# Reading an antibody interface with a galactosyldiacylglycerol synthase

The target was a galactosyldiacylglycerol synthase from Bacteroidota, possibly a single domain of it: MVKIFDLESDQFIVDLTDEEFAALAEALEEDSIGDVDYYLHVTDVEFIEEQGTSVSLIAKLKAMLEGREDREIRFQRM

The starting binder was an antibody Fv: VH: EVQLLESGGGLVQPGGSLRLSCAASGFTYRIYTDSWVRQAPGKGLEWVSAIRGRRGTTYYADSVKGRFTISRDNSKNTLYLQMNSLRAEDTAVYYCAKSWRHTNAFPFWGQGTLVTVSS VL: DIQMTQSPSSLSASVGDRVTITCRASQSVSIWLNWYQQKPGKAPKLLIYAGSYRASGVPSRFSGSGSGTDFTLTISSLQPEDFATYYCQQGRTPPWTFGQGTKVEIK

Backbone model:
Amino acid sequence: MVKIFDLESDQFIVDLTDEEFAALAEALEEDSIGDVDYYLHVTDVEFIEEQGTSVSLIAKLKAMLEGREDREIRFQRM
Amino acid sequence: EVQLLESGGGLVQPGGSLRLSCAASGFTYRIYTDSWVRQAPGKGLEWVSAIRGRRGTTYYADSVKGRFTISRDNSKNTLYLQMNSLRAEDTAVYYCAKSWRHTNAFPFWGQGTLVTVSS
Amino acid sequence: DIQMTQSPSSLSASVGDRVTITCRASQSVSIWLNWYQQKPGKAPKLLIYAGSYRASGVPSRFSGSGSGTDFTLTISSLQPEDFATYYCQQGRTPPWTFGQGTKVEIK
């Protein structure tokens, strides 16, 4: 289980399963092992959707953006 | 106020070498790919080379492969292009440009530096 | 390599005209097609990315459409500052190739 928060406000957004988080991290080509924050852009979601990723993950990614063009997020492993 | 500033252009004879630099400043979030794009006088844009991602995977256009080497120094926020075995057809304005992750669009460009290869 | 072919290579138009430029890819690039404006002596300026997203500060008269192999840049009402050369560029697969350009001139 991985919790996702808005980087600026620290508001909780959504939980990802370990499998969902792994798919997200692979698609974003995470910048370092030590990083706990990501920049998510609507075109990243379109790219991930193109790869045939689960409907559950796509719905959660759209929820992370909340209709924004982009969002900075952080995650916390449980 | 993102800024990219190229330097190192000039006049060089065929077979010569030249090293271009691009200093970057003002970025508030991660930019994924650094590229060189060139434009010969009166001609269109030609992508030349890129260095991509944390791993620094390099890509080259066929026209420069084996002669040009792209590199970067992340501690100095500086991109380099080492150009060897220069030819007349390498004469161009060379731009550095930065792109987002998946679009590979170039929202950020320098002003360009002119390389002239002439005997 | 994916070849990008723009049409037309040049056009003449008057202020207020609707201008349409097309770009065709030799194989599908999905939505990953970008458009640039370039004026003489200046670096290119990104107008449209990922097929239809307008870059920051770009006027709403510029729009992009298409997916796959066929893409269109539209200027709904040409303004004096829009006389320039326009390039498409695919962002799907390296090398990230550009079209040959479309020069838009005063009629």

The site we will look at was largely acidic. It took in a helix bearing Thr43, Asp44, Glu46, Phe47 and Glu50, strand residues Asp37, Tyr38, Tyr39, His41 and Glu72, and the stretch from Ala27 to Asp35.

All the structures and binding effects here were computed, and none was measured. H: and L: mark the binder's heavy and light chains, each numbered sequentially, and unprefixed residues are the target's. Each variant was compared with the baseline, the best design up to that point. We began with an Fv that could not be placed reliably on the target.

## H:R54T, L:S30V and L:I31L

Relative to the starting design, these mutations made the Fv a poorer predicted binder. They removed a positive charge from CDR-H2 and a hydroxyl from CDR-L1, and reshaped the neighbouring aliphatic side chain. Neither design had a dependable pose, so contacts could not explain the difference.

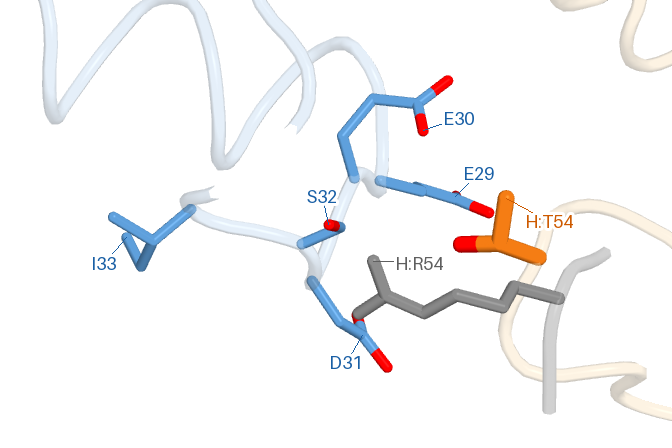
H:R54T near target residues Glu29 to Ile33, with the old side chain gray, the new one orange and the target blue. Throughout, dashed lines are the polar contacts of just the one model drawn; the text counts only contacts that most of the models share.

## H:T33E and H:P107F

With this pair in place, predicted binding was stronger, and we had a new baseline. The Fv now settled into a defined pose, although neither H:Glu33 in CDR-H1 nor H:Phe107 in CDR-H3 touched the target consistently. The benefit may have been indirect, perhaps through loop shape.

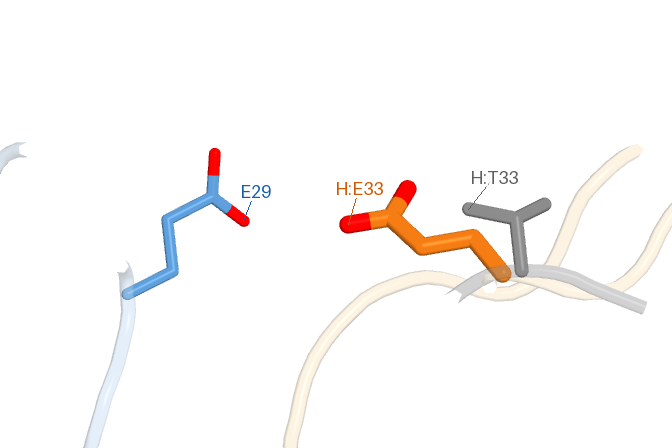
H:T33E near Glu29.

## H:W100R and L:W32F

Computed binding placed this variant far below the baseline. H:Trp100 in CDR-H3 had rested on Tyr39, while L:Trp32 in CDR-L1 had lain against Glu46 and Phe47 and hydrogen bonded to Glu50. With both indoles gone, no reliable pose remained, and either loss could have been responsible.

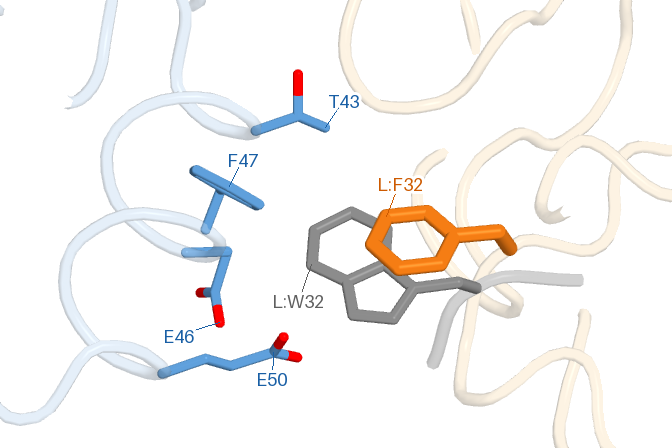
L:W32F beside Thr43, Glu46, Phe47 and Glu50.

## H:W100H, H:F107P and L:R92Y

These mutations made the Fv a much poorer predicted binder, with no clear placement. The ring against Tyr39 shrank, proline returned to CDR-H3, and CDR-L3 gave up the charge with which L:Arg92 had formed a salt bridge to Glu50. We could not divide the blame among them.

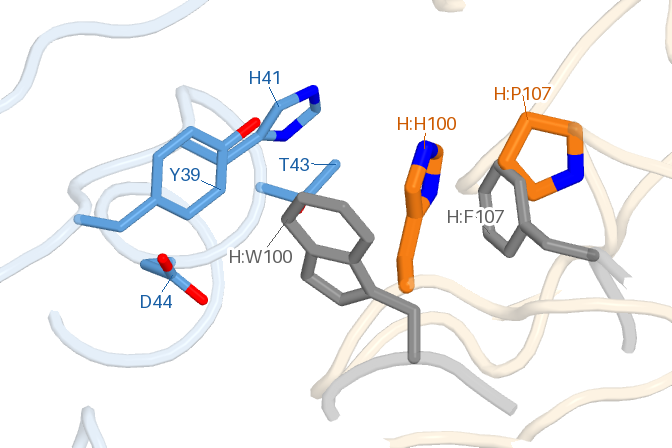
H:W100H and H:F107P near Tyr39, His41, Thr43 and Asp44.

## H:H102I, L:S30N and L:Y53K

With these changes, expected binding was far weaker and the pose became uncertain. H:His102 had hydrogen bonded to the Ala27 backbone while touching Asp44 and Phe47, and isoleucine has no side-chain donor. L:Ser30 had bonded to Glu50. L:Tyr53 in CDR-L2 had covered Val42, Thr43 and Glu46, also bonding to the last. Adding a lysine opposite an acidic helix did not rescue the combination.

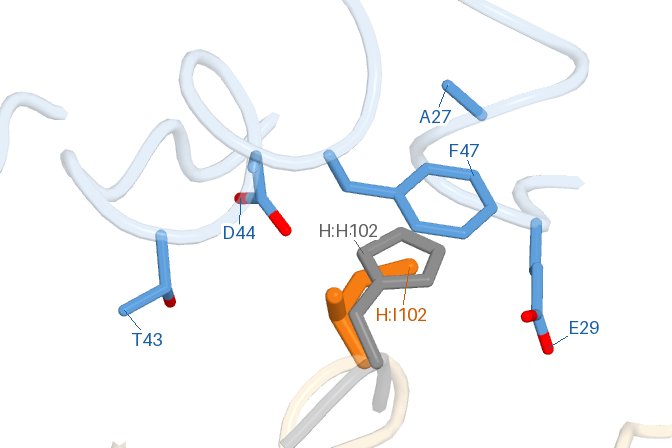
H:H102I laid onto the earlier pose, with Ala27, Glu29, Thr43, Asp44 and Phe47.

## L:W32F

Modelling placed this single mutation far below the baseline, without a trustworthy pose. Here we could assign the cause. Phenylalanine is aromatic, but it is smaller than tryptophan and lacks the ring NH that had reached Glu50. The position seemed to need that donor, the broad face against Glu46 and Phe47, or both.

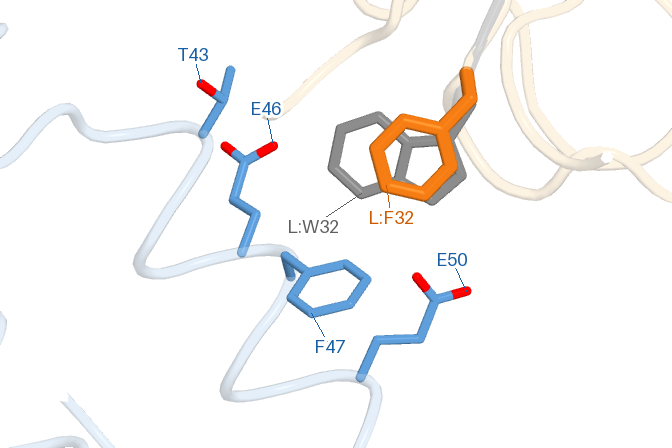
L:W32F laid onto the earlier pose, beside Thr43, Glu46, Phe47 and Glu50.

## H:W100Q, H:H102W and L:S30H

This trio made the Fv a far poorer predicted binder, and its placement was lost. Glutamine removed the ring on Tyr39, tryptophan added bulk where H:His102 had met Ala27, and histidine replaced the small hydroxyl bonded to Glu50. Crowding was one possible explanation.

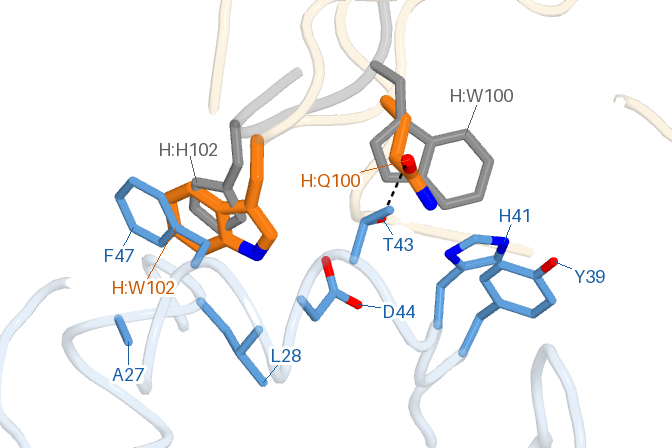
H:H102W and H:W100Q among Ala27, Leu28, Tyr39, His41, Asp44 and Phe47.

## L:S30G, L:W32P and L:R92L

With these mutations, computed binding was much weaker, and no convincing pose emerged. Serine, tryptophan and arginine had all engaged Glu50, and none of the replacement side chains could donate a hydrogen bond. Glycine and proline may also have disturbed CDR-L1.

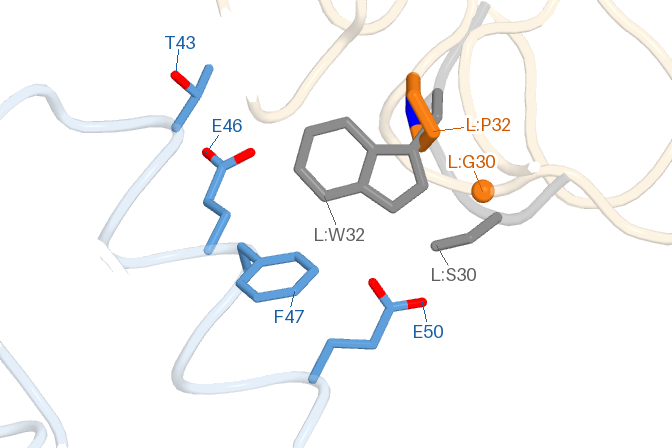
L:W32P and L:S30G laid onto the earlier pose, facing Thr43, Glu46, Phe47 and Glu50.

## H:Y32F

The prediction put this variant about level with the baseline, which we kept. Neither ring at this CDR-H1 position made a lasting target contact, so in this pose the hydroxyl apparently had little to contribute.

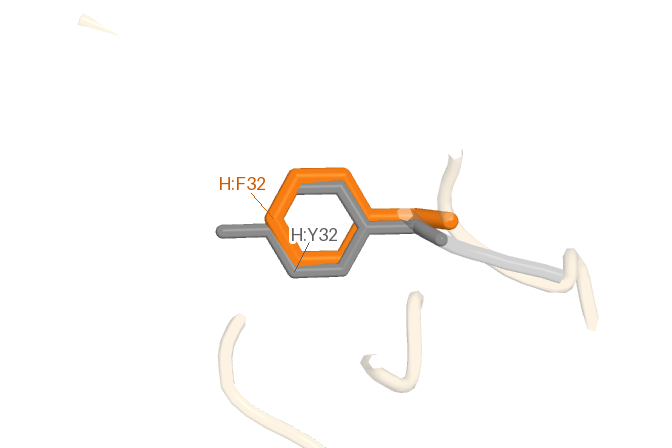
H:Y32F, with no target residue close enough to draw.

## L:W32Y

Relative to the baseline, L:W32Y gave a poorer predicted binder. The penalty was smaller than with phenylalanine, but the pose was again unreliable. Tyrosine has a donor, so simply offering one to Glu50 seemed insufficient. The size and geometry of the indole probably mattered too.

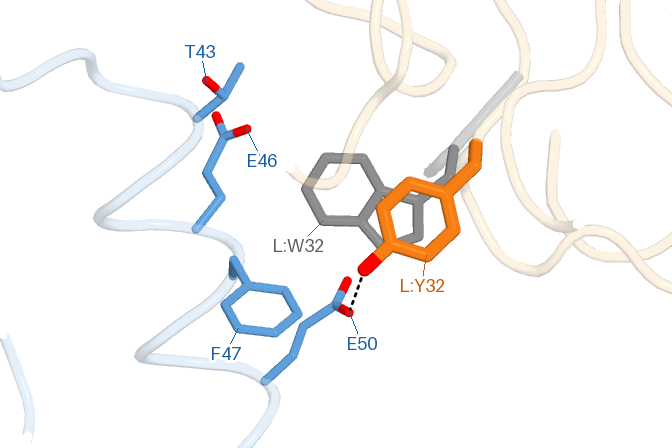
L:W32Y beside Thr43, Glu46, Phe47 and Glu50.

## H:I31L, H:W100H and H:A105I

With these mutations in place, predicted binding was stronger, and all were carried forward. Where tryptophan had touched only Tyr39, H:His100 also met His41 and hydrogen bonded to Asp44. A compact, polar ring plausibly suited this mix of aromatic and acidic neighbours. H:Ile105 just grazed Thr43, and position H:31 stayed out of steady contact. Elsewhere, H:Arg54 gained packing on Ile33, while H:Thr103 lost its packing on Thr43.

Notice that H:W100H had earlier been part of a much poorer variant, which suggests that its companions caused that result.

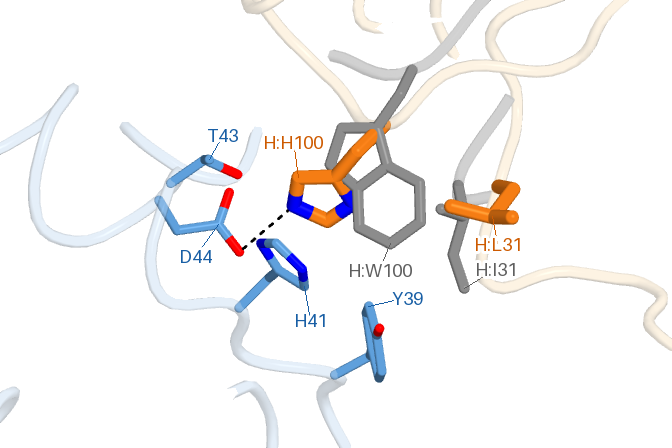
H:W100H and H:I31L, with Tyr39, His41, Thr43 and Asp44.

## H:D34M, H:G53Q and H:R54H

Modelling ranked this variant above the baseline, and it took over with a shifted pose. In CDR-H2, H:Arg54 had formed a salt bridge with Glu30 and contacted Asp31 and Ile33. H:His54 instead lay against Asp35 and hydrogen bonded to both the side chain and backbone of Asp37. H:Gln53 brushed Glu30 and Tyr38, where glycine had made no steady contact, and position H:34 remained off the interface.

CDR-H1 also gained contacts: H:Leu31 settled on Asp37 and Tyr38, and H:Thr28 bonded to Glu72. This broader engagement of the strands may have outweighed the loss of H:Arg101's links to Leu28, Tyr39 and Asp44.

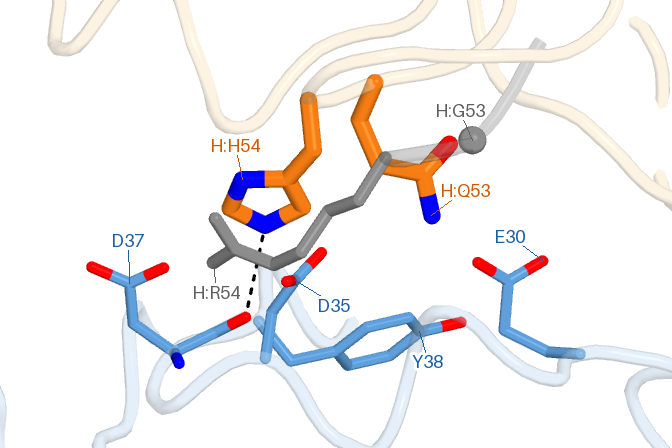
H:R54H and H:G53Q, with the old binder laid onto the new pose, near Glu30, Asp35, Asp37 and Tyr38.

## H:L31N, H:Y32G and H:T103I

These mutations made the Fv a poorer predicted binder and moved it on the target. H:Leu31 had touched Asp37, Tyr38 and Glu72, whereas asparagine bonded to the Glu29 backbone. Glycine gave up H:Tyr32's packing on Tyr39 and its bond to Glu72. H:Ile103 touched Phe47 in place of threonine's hydrogen bond to Thr43. New polar contacts elsewhere, including a salt bridge from H:Arg52 to Glu29, apparently did not compensate.

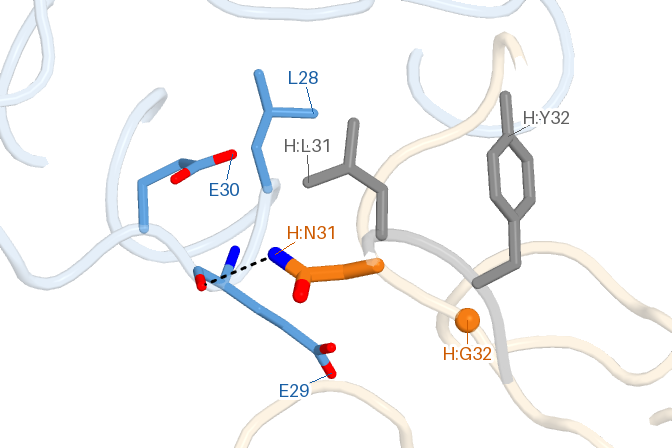
H:L31N and H:Y32G, with the old binder laid onto the new pose, near Leu28, Glu29 and Glu30.

## H:H100R, H:N104G and H:F107P

With these changes, expected binding was far weaker and the Fv had no dependable pose. H:His100 and H:Phe107 had by now both been resting on Tyr39 and His41, with the histidine also bonded to Asp44. H:Asn104 had made no steady contact. Losing both rings was the likeliest cause, despite the charge that arginine offered Asp44.

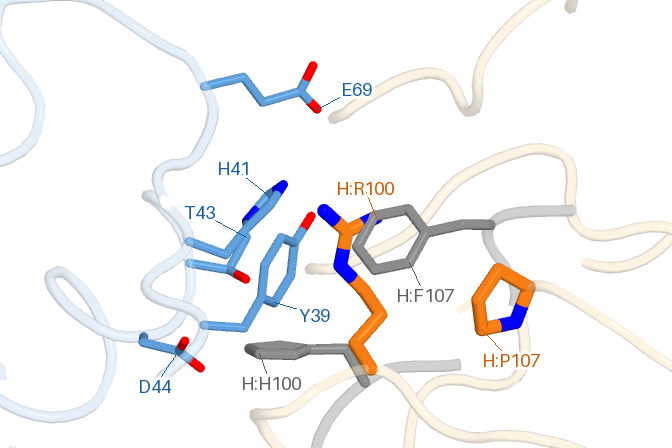
H:H100R and H:F107P near Tyr39, His41, Thr43, Asp44 and Glu69.

## H:Y32F

This time the prediction placed H:Y32F above the baseline, and we kept it. The ring had come to lie on Tyr39 since its earlier test. Phenylalanine preserved that packing but gave up the hydrogen bond to Glu72. Meanwhile, H:Arg52 gained a salt bridge to Glu29 and L:Ile31 left Glu46. A small readjustment may explain the gain. The same mutation had been neutral before, so its value depended on its surroundings.

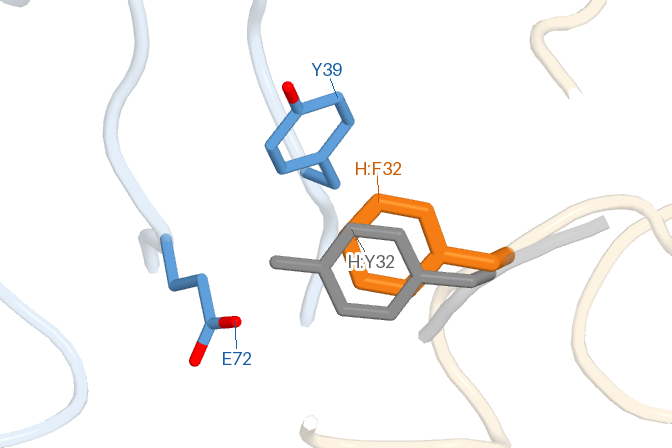
H:Y32F beside Tyr39 and Glu72.

## H:N104G

This mutation gave an essentially equivalent predicted binder, so the baseline stood. Neither residue held a target contact, although H:Thr57 gained a bond to Asp31 and H:His100 lost its packing on Tyr39. This tolerance pointed to the other two mutations as the problem in the earlier variant containing H:N104G.

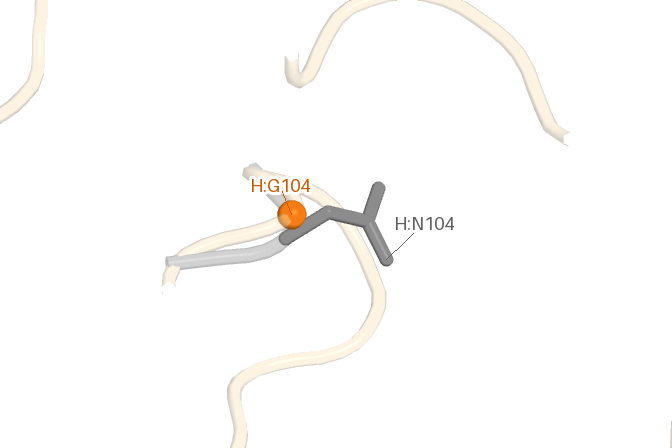
H:N104G, with no target residue near enough to draw.

## H:L31T and H:F32L

With this pair, computed binding was far weaker. H:Thr31 touched Tyr39 instead of Asp37, Tyr38 and Glu72, and H:Leu32 lost the hold that phenylalanine had on Tyr39. H:Thr28's bond to Glu72 and H:His54's bond to the Asp37 backbone also disappeared. Shrinking these side chains seemed to loosen their neighbours as well.

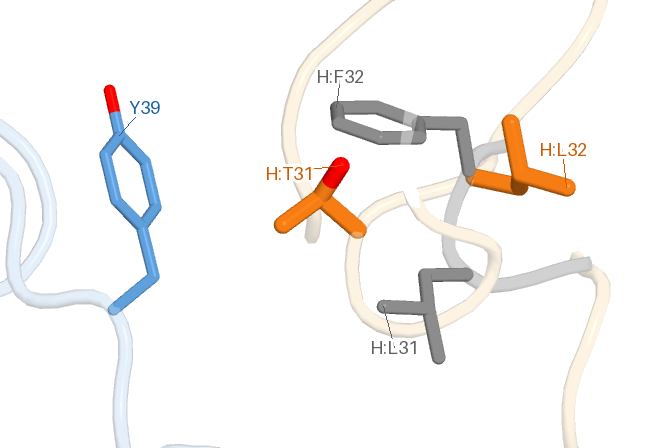
H:L31T and H:F32L, with the old binder laid onto the new pose, beside Tyr39.

## H:R30S, H:L31T and L:W32F

Modelling placed this combination far below the baseline. Serine lost H:Arg30's salt bridge to Asp37. H:Thr31 touched Asp37 and bonded to Glu72, but no longer reached Tyr38. L:Phe32 stayed against Glu46 and Phe47 while losing Thr43 and the bond to Glu50. H:His54 also lost contacts with Asp35 and Asp37. The pose survived, but both chains had given up interactions.

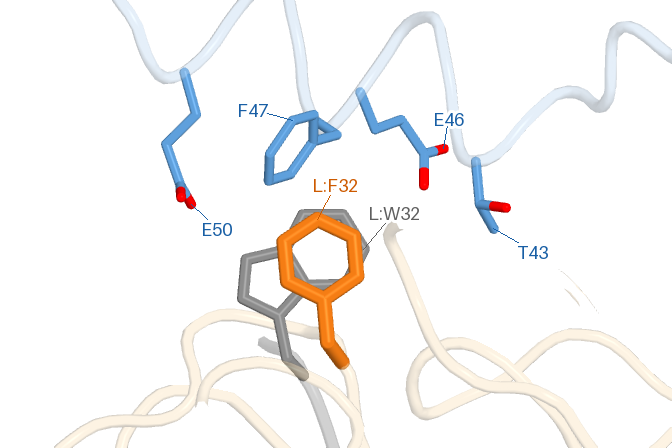
L:W32F against Thr43, Glu46, Phe47 and Glu50.

## What the target asked of a binder

The best design overall was this Fv: VH: EVQLLESGGGLVQPGGSLRLSCAASGFTYRLFEMSWVRQAPGKGLEWVSAIRQHRGTTYYADSVKGRFTISRDNSKNTLYLQMNSLRAEDTAVYYCAKSHRHTNIFFFWGQGTLVTVSS VL: DIQMTQSPSSLSASVGDRVTITCRASQSVSIWLNWYQQKPGKAPKLLIYAGSYRASGVPSRFSGSGSGTDFTLTISSLQPEDFATYYCQQGRTPPWTFGQGTKVEIK

It carried H:I31L, H:Y32F, H:T33E, H:D34M, H:G53Q, H:R54H, H:W100H, H:A105I and H:P107F, with the light chain unchanged. It had a well-defined modelled interface and was predicted to bind far better than the start.

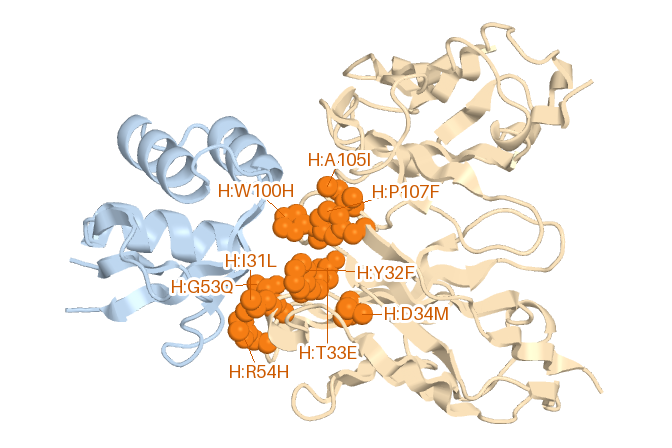
The final complex, with the target pale blue, the binder pale orange and the changed side chains as orange spheres.

Along the strands, the predictions favored nonpolar packing bordered by polar contacts. H:Leu31 covered Tyr38, and the rings of H:Phe32, H:His100 and H:Phe107 gathered around Tyr39. H:Arg30 and H:His54 held Asp37, H:Thr28 bonded to Glu72, and H:Arg52 paired with Glu29.

On the helix, they favored well-placed hydrogen bond donors, often on rings. H:His100 and H:Arg101 engaged Asp44, H:Thr103 bonded to Thr43, and H:His102 linked the Ala27 backbone with Phe47. L:Tyr53 bonded to Glu46, while L:Ser30 and L:Trp32 shared Glu50. That tryptophan had the clearest support, since even aromatic replacements, tested alone, weakened predicted binding.

The predictions argued against replacing L:Trp32 and, less directly because the mutations came in groups, against small polar residues at H:31, losing the ring at H:32 or H:107, and arginine at H:100. Acidic as this surface was, they favored side chains that fitted it closely over positive charge alone.